# Side-chain changes in a minibinder for a Gemella YopX domain protein

The target, a YopX protein domain-containing protein from Gemella: MKYRAWLTNKFMMVNVDKVHFDTGVISYHTGIAAPKRSKCYKLMKSTGEYDSNGDEIYEGDILTDEGSFNHESWDYGIVECDDEEEFYINWKLEDYYEPLVNSDNYVIAGNVYKDSYLLEE

The starting design, a 92-residue minibinder: SMSAEELERQLEAIQAQFRMLNDLLYLVMRMRFRVRIRSEEAGAGDEDSEDLAALERTLDRLSREIQRRLSRLQEQEDALEEELEEEEEEEQ

Predicted structure:
């Protein structure tokens, strides 16, 4: 399982090298420095799906339809994971969920940790 | 060479700068988003359209400058963390 993590104490996103589920510690690295460890994070699971730009979609990403911003119904959807490890899009304005399929119809606009302003009214 | 205590103090200062720059970046990105919405509402040919486009370009440039500064700060943190790790290994 591939993960990214939002480091809650550093306000930054990292690619996770290893998750130690028994201790709750993650390992990551930045550049050429020695591996670092953290207990202060939020995990984002990889969905295995890719957006229209070929970028991998993670849990907590915010998606949008490339053509929808010019309409009153411009919407953002949060990528969420259910208890059965299935990924859904939670569309905010239309207020509904749908399975994450045909992901190449969407663009990653941000994520809920770094770009919460996209979800404001 | 610096002591572990001095290295930790410098890392704390770097963390404070990360927080400030990320807070500023968030504000700039939020403003850019709101400018883009106003630009779409105004539509082509509106009197304000060029002013809004110019403002968006300015906010884009500012966000890129902040991101470059964050990258440089990350490099400084990496170097200090590597030095701290070496200092701790030598004490063993």
């Amino acid at each position: 399982m591939k993960y990214r993590a939002w480091l809650t104490n550093k306000f930054m996103m990292v690619n996770v090298d290893k998750v130690h589920f028994d201790t709750g510690v993650i390992s990551y690295h930045t550049g050429i420095a020695a591996p670092k460890r953290s207990k202060c994070y939020k995990l984002m699971k990889s969905t295995g799906e890719y957006d229209s730009n070929g970028d991998e979609i993670y849990e907590g990403d915010i998606l949008t339809d490339e053509g929808s911003f010019n309409h009153e119904s411009w919407d953002y959807g949060i990528v969420e994971c259910d208890d059965e490890e299935e990924f859904y899009i939670n569309w905010k304005l239309e207020d509904y969920y749908e399975p994450l399929v045909n992901s190449d119809n969407y663009v990653i606009a941000g994520n809920v940790y770094k770009d919460s302003y996209l979800l404001e009214e | 060479s610096m002591s572990a205590e001095e290295l930790e103090r410098q890392l704390e200062a770097i963390q404070a700068q990360f927080r400030m720059l990320n807070d500023l970046l968030y504000l700039v990105m939020r403003m850019r988003f709101r400018v883009r919405i106003r630009s779409e509402e105004a539509g082509a040919g509106d009197e304000d359209s060029e002013d809004l486009a110019a403002l968006e370009r300015t906010l884009d440039r500012l966000s890129r400058e902040i991101q470059r500064r964050l990258s440089r700060l990350q490099e400084q943190e990496d170097a200090l963390e590597e030095e701290l790790e070496e200092e701790e290994e030598e004490e063993q």

The binder's first helix ran from target Phe11 to a largely aromatic patch of target Phe69, Tyr76, Tyr117 and Leu118, bordered by Glu120. Its second helix faced target Lys10, Met12 and Lys36. No binder described here was made or tested; all structures and binding effects were predicted.

Each round changed the baseline, the best design so far, and was compared with it. Changed residues are always the binder's, and the residues they touched are the target's.

## The first helix and the aromatic patch

Round 1 put tyrosine in place of Arg30, which lay against target Tyr117 and formed a salt bridge with Glu120. The variant's predicted affinity decreased, and it was dropped. It could not be placed reliably on the target, so the lost charge pair was only a possible cause in this background.

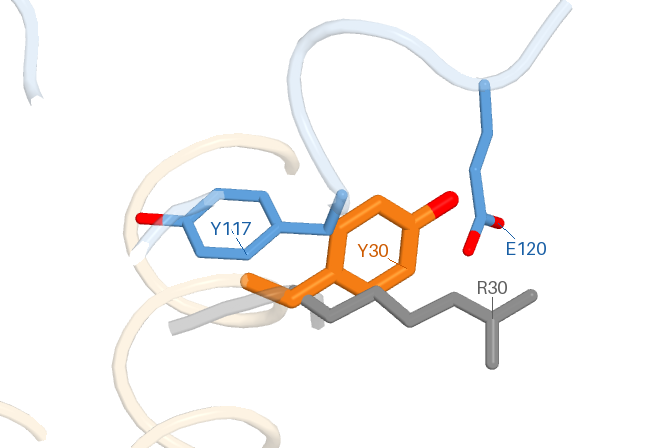
Tyrosine (orange) in place of binder Arg30 (gray), with target Tyr117 and Glu120 (blue). These views use one predicted model apiece and draw its polar contacts as dashes; the text follows the consensus of the predictions, so the two can differ.

Round 2 put histidine in place of Phe33, glutamine in place of Ile37 and serine in place of Asp46. Only Phe33 had steady contacts, with target Phe69, Tyr76, Tyr117 and Leu118. The set was predicted to be binding-neutral and was not kept. His33 still met Tyr117 and Leu118, although the binder lost its contacts with Phe69. A flat imidazole ring could plausibly stand in for the phenyl ring.

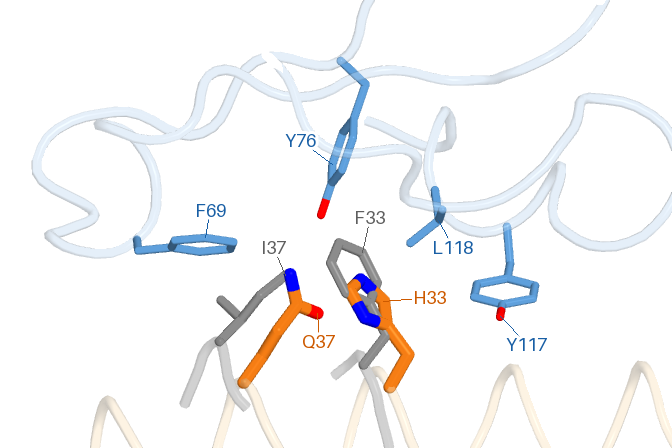
Histidine and glutamine in place of Phe33 and Ile37, with target Phe69, Tyr76, Tyr117 and Leu118.

## Target Phe11 and the nearby lysines

Round 3 put leucine in place of Phe18, which grazed target Lys10. This appeared to improve predicted binding greatly and set a new baseline. Leu18 settled against target Phe11, and binder Asp78 and Glu81 gained salt bridges to Lys10. Binder Gln74 gained a hydrogen bond to the Lys10 backbone, while contacts with target Thr30 and a bond to the Phe11 backbone were lost. The smaller side chain probably let both helices sit better around this region.

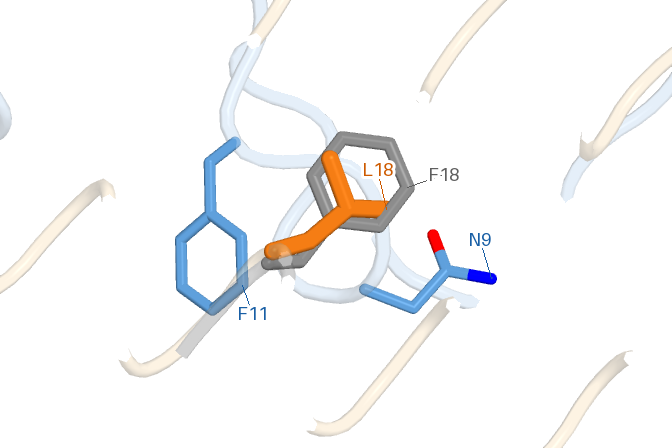
Leucine in place of Phe18, with target Asn9 and Phe11 and the old binder laid onto the new pose.

Round 4 put leucine in place of Ile37, alanine in place of Glu77 and aspartate in place of Glu82. Ile37 had grazed target His71, Glu77 had paired with Lys10, and Glu82 had no steady partner. Predicted affinity increased, and all three changes were kept. Binder Asp82 and Glu81 gained salt bridges to target Lys36, perhaps outweighing the one lost at position 77, though no change was isolated.

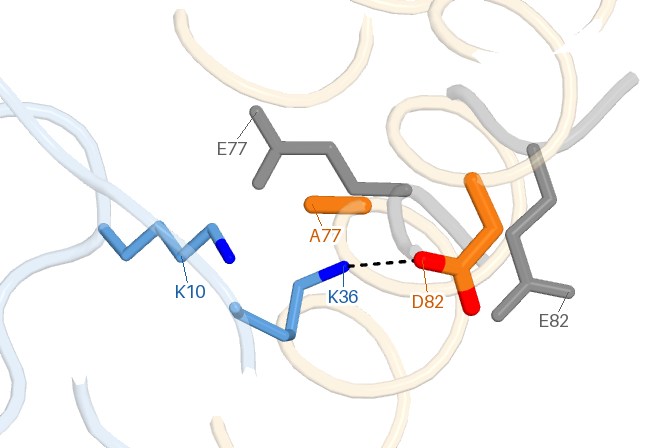
Alanine and aspartate in place of Glu77 and Glu82, with target Lys10 and Lys36.

## Binder position 33 and its neighbors

Round 5 put isoleucine in place of Phe33, which rested on target Tyr76, Tyr117 and Leu118. Applied to the baseline, it strongly disfavored modelled binding and was dropped. Ile33 reached only Tyr117, the binder shifted, and its Glu81 lost the bridge to target Lys36. A branched aliphatic side chain apparently could not span the patch as a ring did.

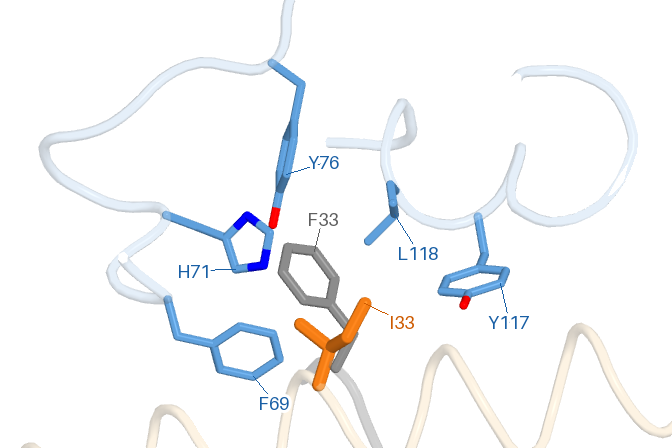
Isoleucine in place of Phe33, with target Phe69, His71, Tyr76, Tyr117 and Leu118.

Round 6 put arginine in place of Gln15, aspartate in place of Asn22, tyrosine in place of Phe33 and asparagine in place of Arg34. Gln15 had brushed target Asn9 and Phe11, Asn22 lay on Phe11, Phe33 covered the aromatic patch, and Arg34 grazed Glu121. The set appeared to impair predicted binding severely and was dropped. No reliable complex emerged to show which change was responsible.

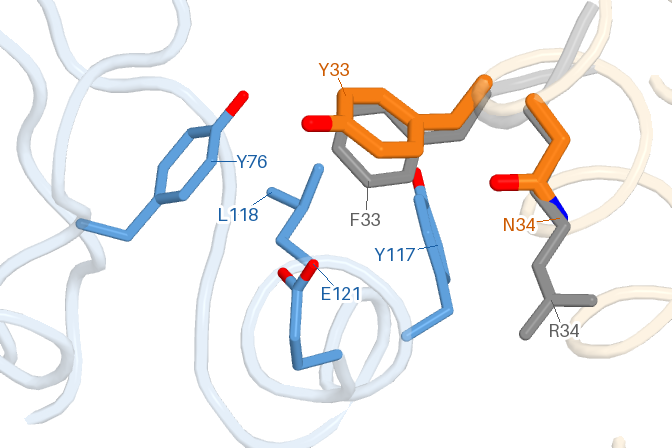
Tyrosine and asparagine in place of Phe33 and Arg34, laid onto the earlier pose, with target Tyr76, Tyr117, Leu118 and Glu121.

Round 7 put glutamate in place of Gln15, alanine in place of Arg19, histidine in place of Phe33 and glutamate in place of Asp82. These had faced target Asn9, Phe11, the aromatic patch and Lys36, respectively. Predicted affinity was maintained, and the baseline stood. Ala19 and His33 preserved the packing, and Glu15 hydrogen-bonded to Asn9, possibly offsetting the Lys36 bridges lost at binder positions 81 and 82.

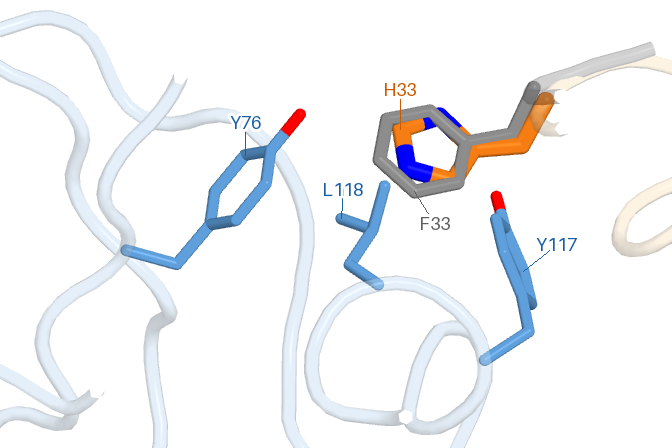
Histidine in place of Phe33, with target Tyr76, Tyr117 and Leu118.

Round 8 put leucine in place of Arg32, which had no lasting target contact. The change was computed to be binding-neutral and was not kept. Leu32 likewise stayed clear of the target, the likely explanation.

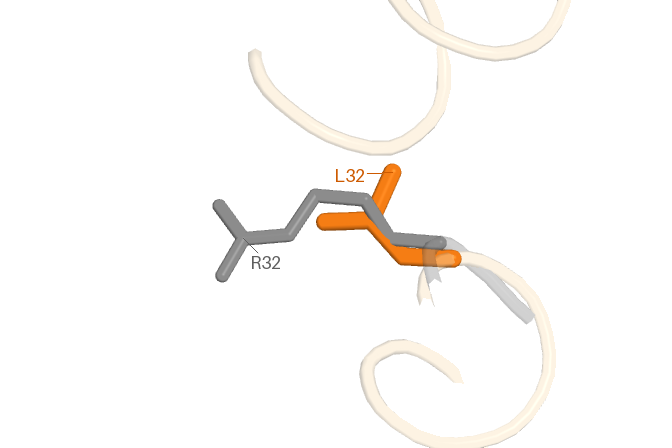
Leucine in place of Arg32, with no target residue close enough to draw.

## Contacts along both helices

Round 9 put tyrosine in place of Gln15, methionine in place of Leu18, valine in place of Tyr26 and aspartate in place of Glu81. The first two had adjoined target Phe11, Tyr26 had met Ser116, Tyr117 and Glu120, and Glu81 had bridged Lys10 and Lys36. The set appeared to impair predicted binding severely and was dropped. Its placement was uncertain, but shortening two well-connected side chains may have contributed.

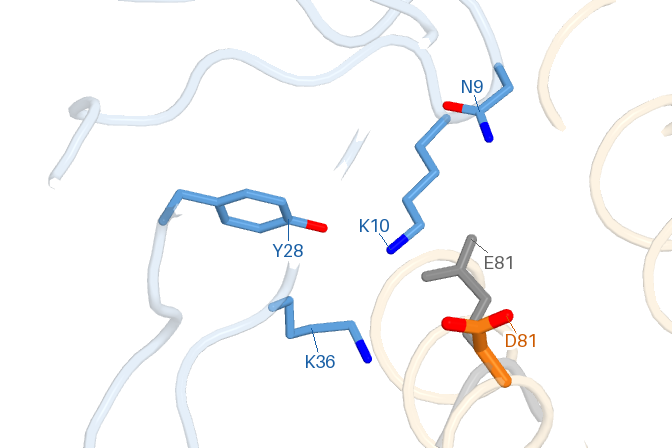
Aspartate in place of Glu81, laid onto the earlier pose, with target Asn9, Lys10, Tyr28 and Lys36.

Round 10 put tyrosine in place of Arg30, histidine in place of Glu40, glutamate in place of Gln67 and valine in place of Gln74. Arg30 had engaged target Tyr117 and Glu120, Glu40 touched His71, and Gln67 had no steady partner. Gln74 lay on Met12 and hydrogen-bonded to the backbone of Lys10 and Phe11. Predicted affinity increased, and the variant became the baseline. Glu67 paired with target Lys114, Val74 nestled against Lys10 and Met12, and Tyr30 stayed on Tyr117. Since Tyr30 alone had fared worse earlier, the gain plausibly came from its companions, although the background also differed.

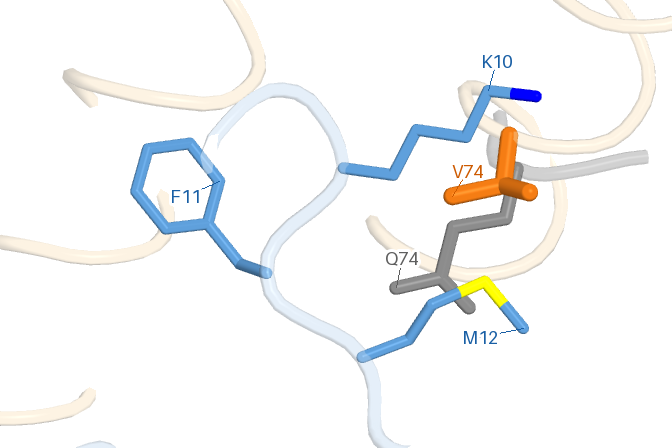
Valine in place of Gln74, with target Lys10, Phe11 and Met12.

## Target Tyr117 and Trp74

Round 11 put valine in place of Ile14, leucine in place of Tyr26 and histidine in place of Phe33. Ile14 had no steady contact, while both rings lay on target Tyr117 and Tyr26 also hydrogen-bonded to Glu120. The set was predicted to be binding-neutral and was not kept. Leu26 only skimmed the target, His33 missed Tyr76, and contacts with target Trp74 and Lys114 disappeared. Binder Tyr30 newly met Glu120, but the contacts did not readily explain the tolerance.

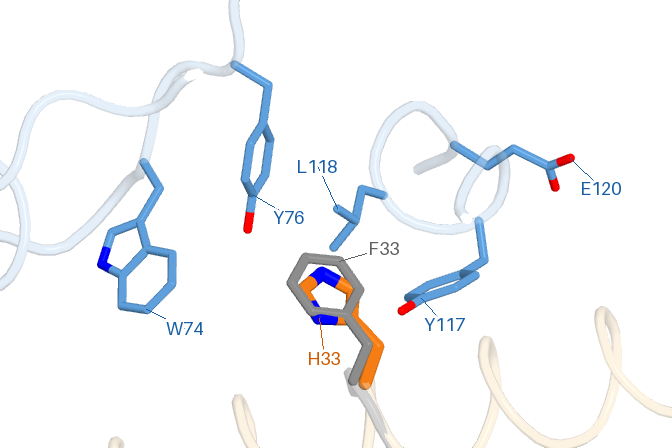
Histidine in place of Phe33, with target Trp74, Tyr76, Tyr117, Leu118 and Glu120.

Round 12 put glutamate in place of Gln15, histidine in place of Phe33, and glutamine in place of both Asn22 and Leu37. These had touched target Asn9, the aromatic patch, Phe11 and Trp74, respectively. The set appeared to have no effect on predicted binding, and the baseline stood. Only Gln37 lost its partner, suggesting that the Trp74 contact was dispensable here.

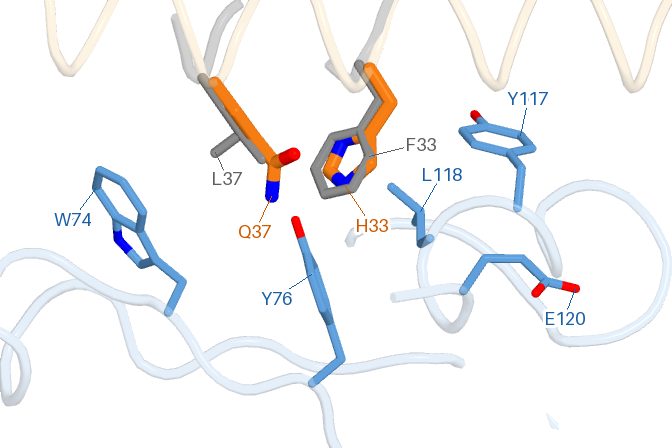
Histidine and glutamine in place of Phe33 and Leu37, with target Trp74, Tyr76, Tyr117, Leu118 and Glu120.

Round 13 made one change, histidine in place of Phe33, which lay on target Tyr76, Tyr117 and Leu118. Predicted affinity was maintained, and Phe33 stayed. His33 kept the same partners, supporting the inference that ring shape mattered more than hydrophobicity.

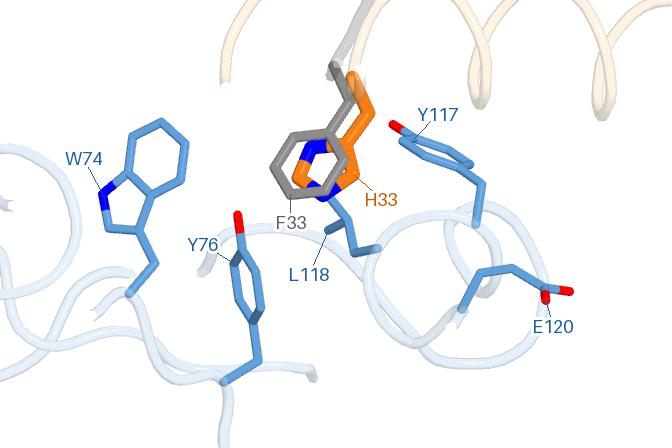
Histidine in place of Phe33, beside target Trp74, Tyr76, Tyr117, Leu118 and Glu120.

Round 14 put valine in place of Met29, leucine in place of Tyr30, serine in place of Arg34 and phenylalanine in place of His40. Met29 and Tyr30 had rested on target Tyr117, Arg34 grazed Glu121, and His40 brushed Phe69, His71 and Glu72. The set disfavored modelled binding and was dropped. Phe40 met Phe69 and Asn70, but binder Glu67 lost its bridge to Lys114. Val29 and Leu30 still touched Tyr117, though these smaller side chains may have covered it less well.

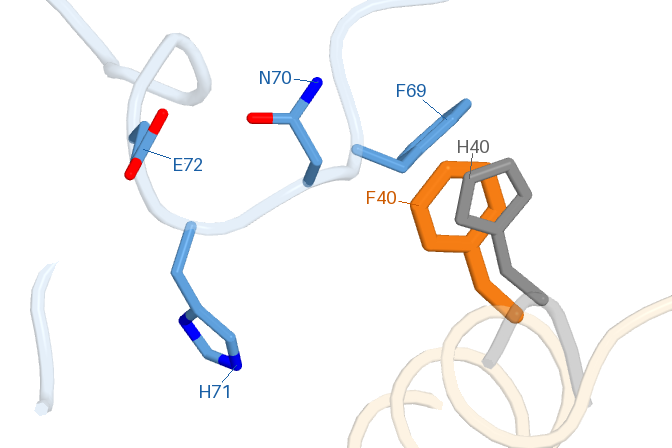
Phenylalanine in place of His40, with target Phe69, Asn70, His71 and Glu72.

## The second helix and the interface edges

Round 15 put isoleucine in place of Leu62, which made no steady target contact. This appeared to have no effect on predicted binding and was not kept. Ile62 also stayed off the target, so the conservative swap probably altered little.

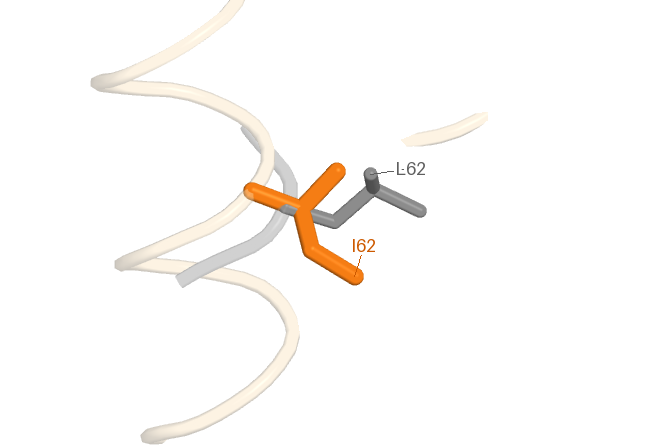
Isoleucine in place of Leu62, with no target residue close enough to draw.

Round 16 put glutamate in place of Gln15, glutamine in place of Leu24, lysine in place of Arg34 and methionine in place of Leu70. Gln15 had hydrogen-bonded to the backbone of target Asn9, Arg34 grazed Glu121, and neither leucine had a steady partner. Predicted affinity increased, and all four changes were kept. Met70 reached target Phe11, Glu15 bonded to Asn9, and binder Asp78 gained a backbone hydrogen bond with Lys36. Methionine's longer, flexible chain offered a plausible explanation, but it was not tried alone.

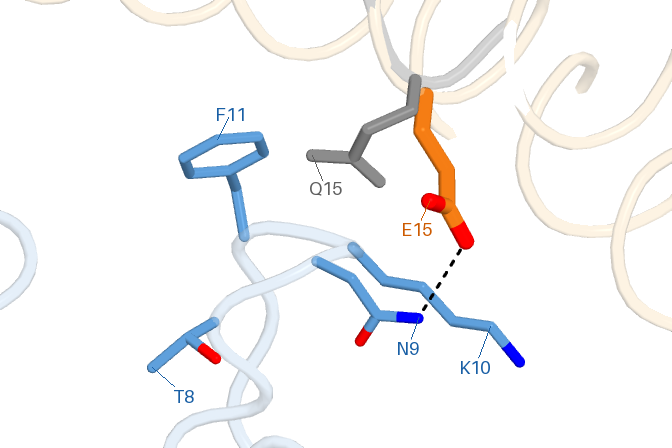
Glutamate in place of Gln15, with target Thr8, Asn9, Lys10 and Phe11.

Round 17 put phenylalanine in place of Leu18, alanine in place of Val74, and glutamate in place of both Leu37 and Asp82. Leu18 had touched target Phe11, Val74 met Lys10 and Met12, Leu37 lay on Trp74, and Asp82 paired with Lys36. The set strongly disfavored modelled binding and was dropped. Ala74 lost Met12, and neither glutamate held a partner. Phe18 spread across Asn9, Lys10 and Phe11, perhaps crowding out binder Glu15 and Arg19, whose contacts there disappeared.

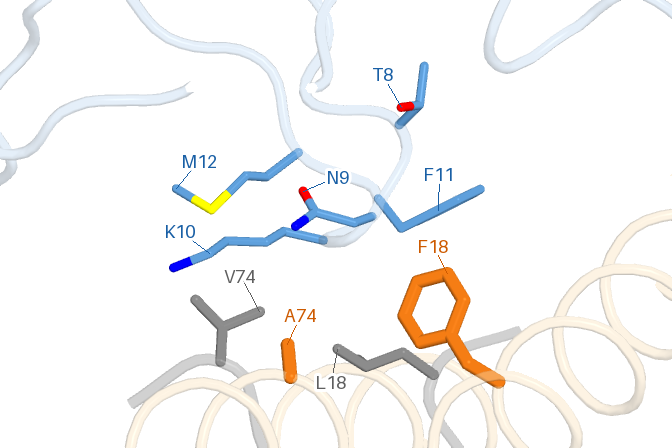
Phenylalanine and alanine in place of Leu18 and Val74, with target Thr8, Asn9, Lys10, Phe11 and Met12.

Round 18 put phenylalanine in place of Arg19, glutamate in place of Leu37, tyrosine in place of Glu67 and lysine in place of Asp78. Arg19 had touched target Phe11, Leu37 met Trp74, Glu67 paired with Lys114, and Asp78 engaged Lys10 and Lys36. The set appeared to impair predicted binding severely and was dropped. No dependable pose emerged, though repulsion between binder Lys78 and the target lysines was a possible cause.

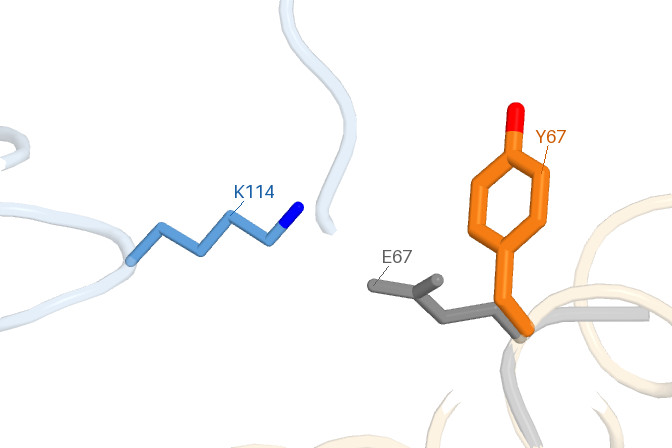
Tyrosine in place of Glu67, laid onto the earlier pose, with target Lys114.

Round 19 put leucine in place of Tyr26, tyrosine in place of His40, glutamine in place of Glu67 and tryptophan in place of Glu81. Tyr26 had met target Ser116, Tyr117 and Glu120, and His40 lay on Phe69. Glu67 had paired with Lys114, and Glu81 with Lys10 and Lys36. Predicted affinity decreased, and the baseline stood. Tyr40 retained Phe69, but Leu26 made only glancing contact and binder positions 67, 81 and 82 lost their salt bridges. These losses probably outweighed a new bridge from binder Lys34 to target Glu121.

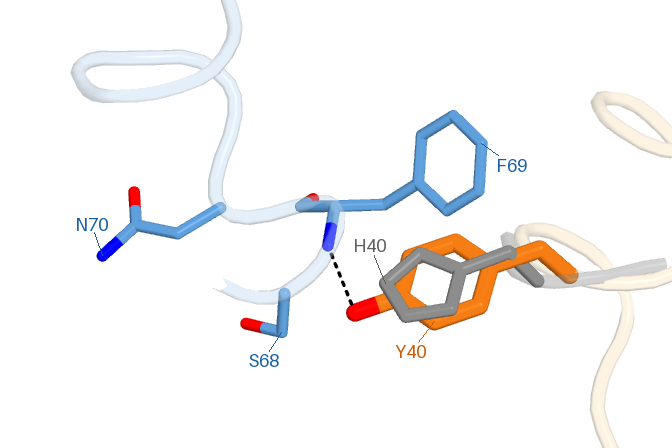
Tyrosine in place of His40, with target Ser68, Phe69 and Asn70.

## The whole interface

The best design came from round 16 and also carried the changes of rounds 3, 4 and 10. It had a confidently modelled interface and was predicted to bind far better than the starting design.

Its sequence: SMSAEELERQLEAIEAQLRMLNDQLYLVMYMRFKVRLRSHEAGAGDEDSEDLAALERTLDRLSREIERRMSRLVEQADALEDELEEEEEEEQ

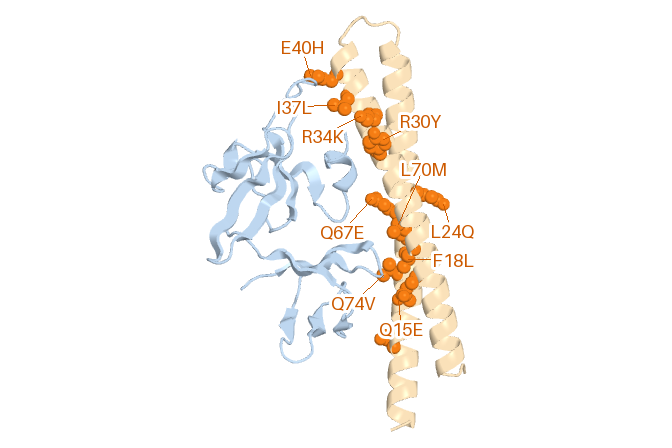
The final complex, with the target pale blue, the binder pale orange and side chains that differ from the start as orange spheres.

The predictions favored a flat ring, phenylalanine or histidine, at binder position 33 against target Tyr76, Tyr117 and Leu118, with binder Tyr26, Met29 and Tyr30 also gathered around Tyr117. Near target Phe11 and Met12, they favored medium-sized nonpolar side chains: most clearly binder Leu18, with Met70 and Val74 supported only as parts of combined changes. They also favored an acidic second helix, with binder Glu67 facing target Lys114, and binder Asp78, Glu81 and Asp82 facing target Lys10 and Lys36.

The predictions argued most directly against isoleucine at position 33 and phenylalanine at position 18. Less certainly, they argued against removing several of those acids together, or giving up the Arg30 salt bridge without gains elsewhere.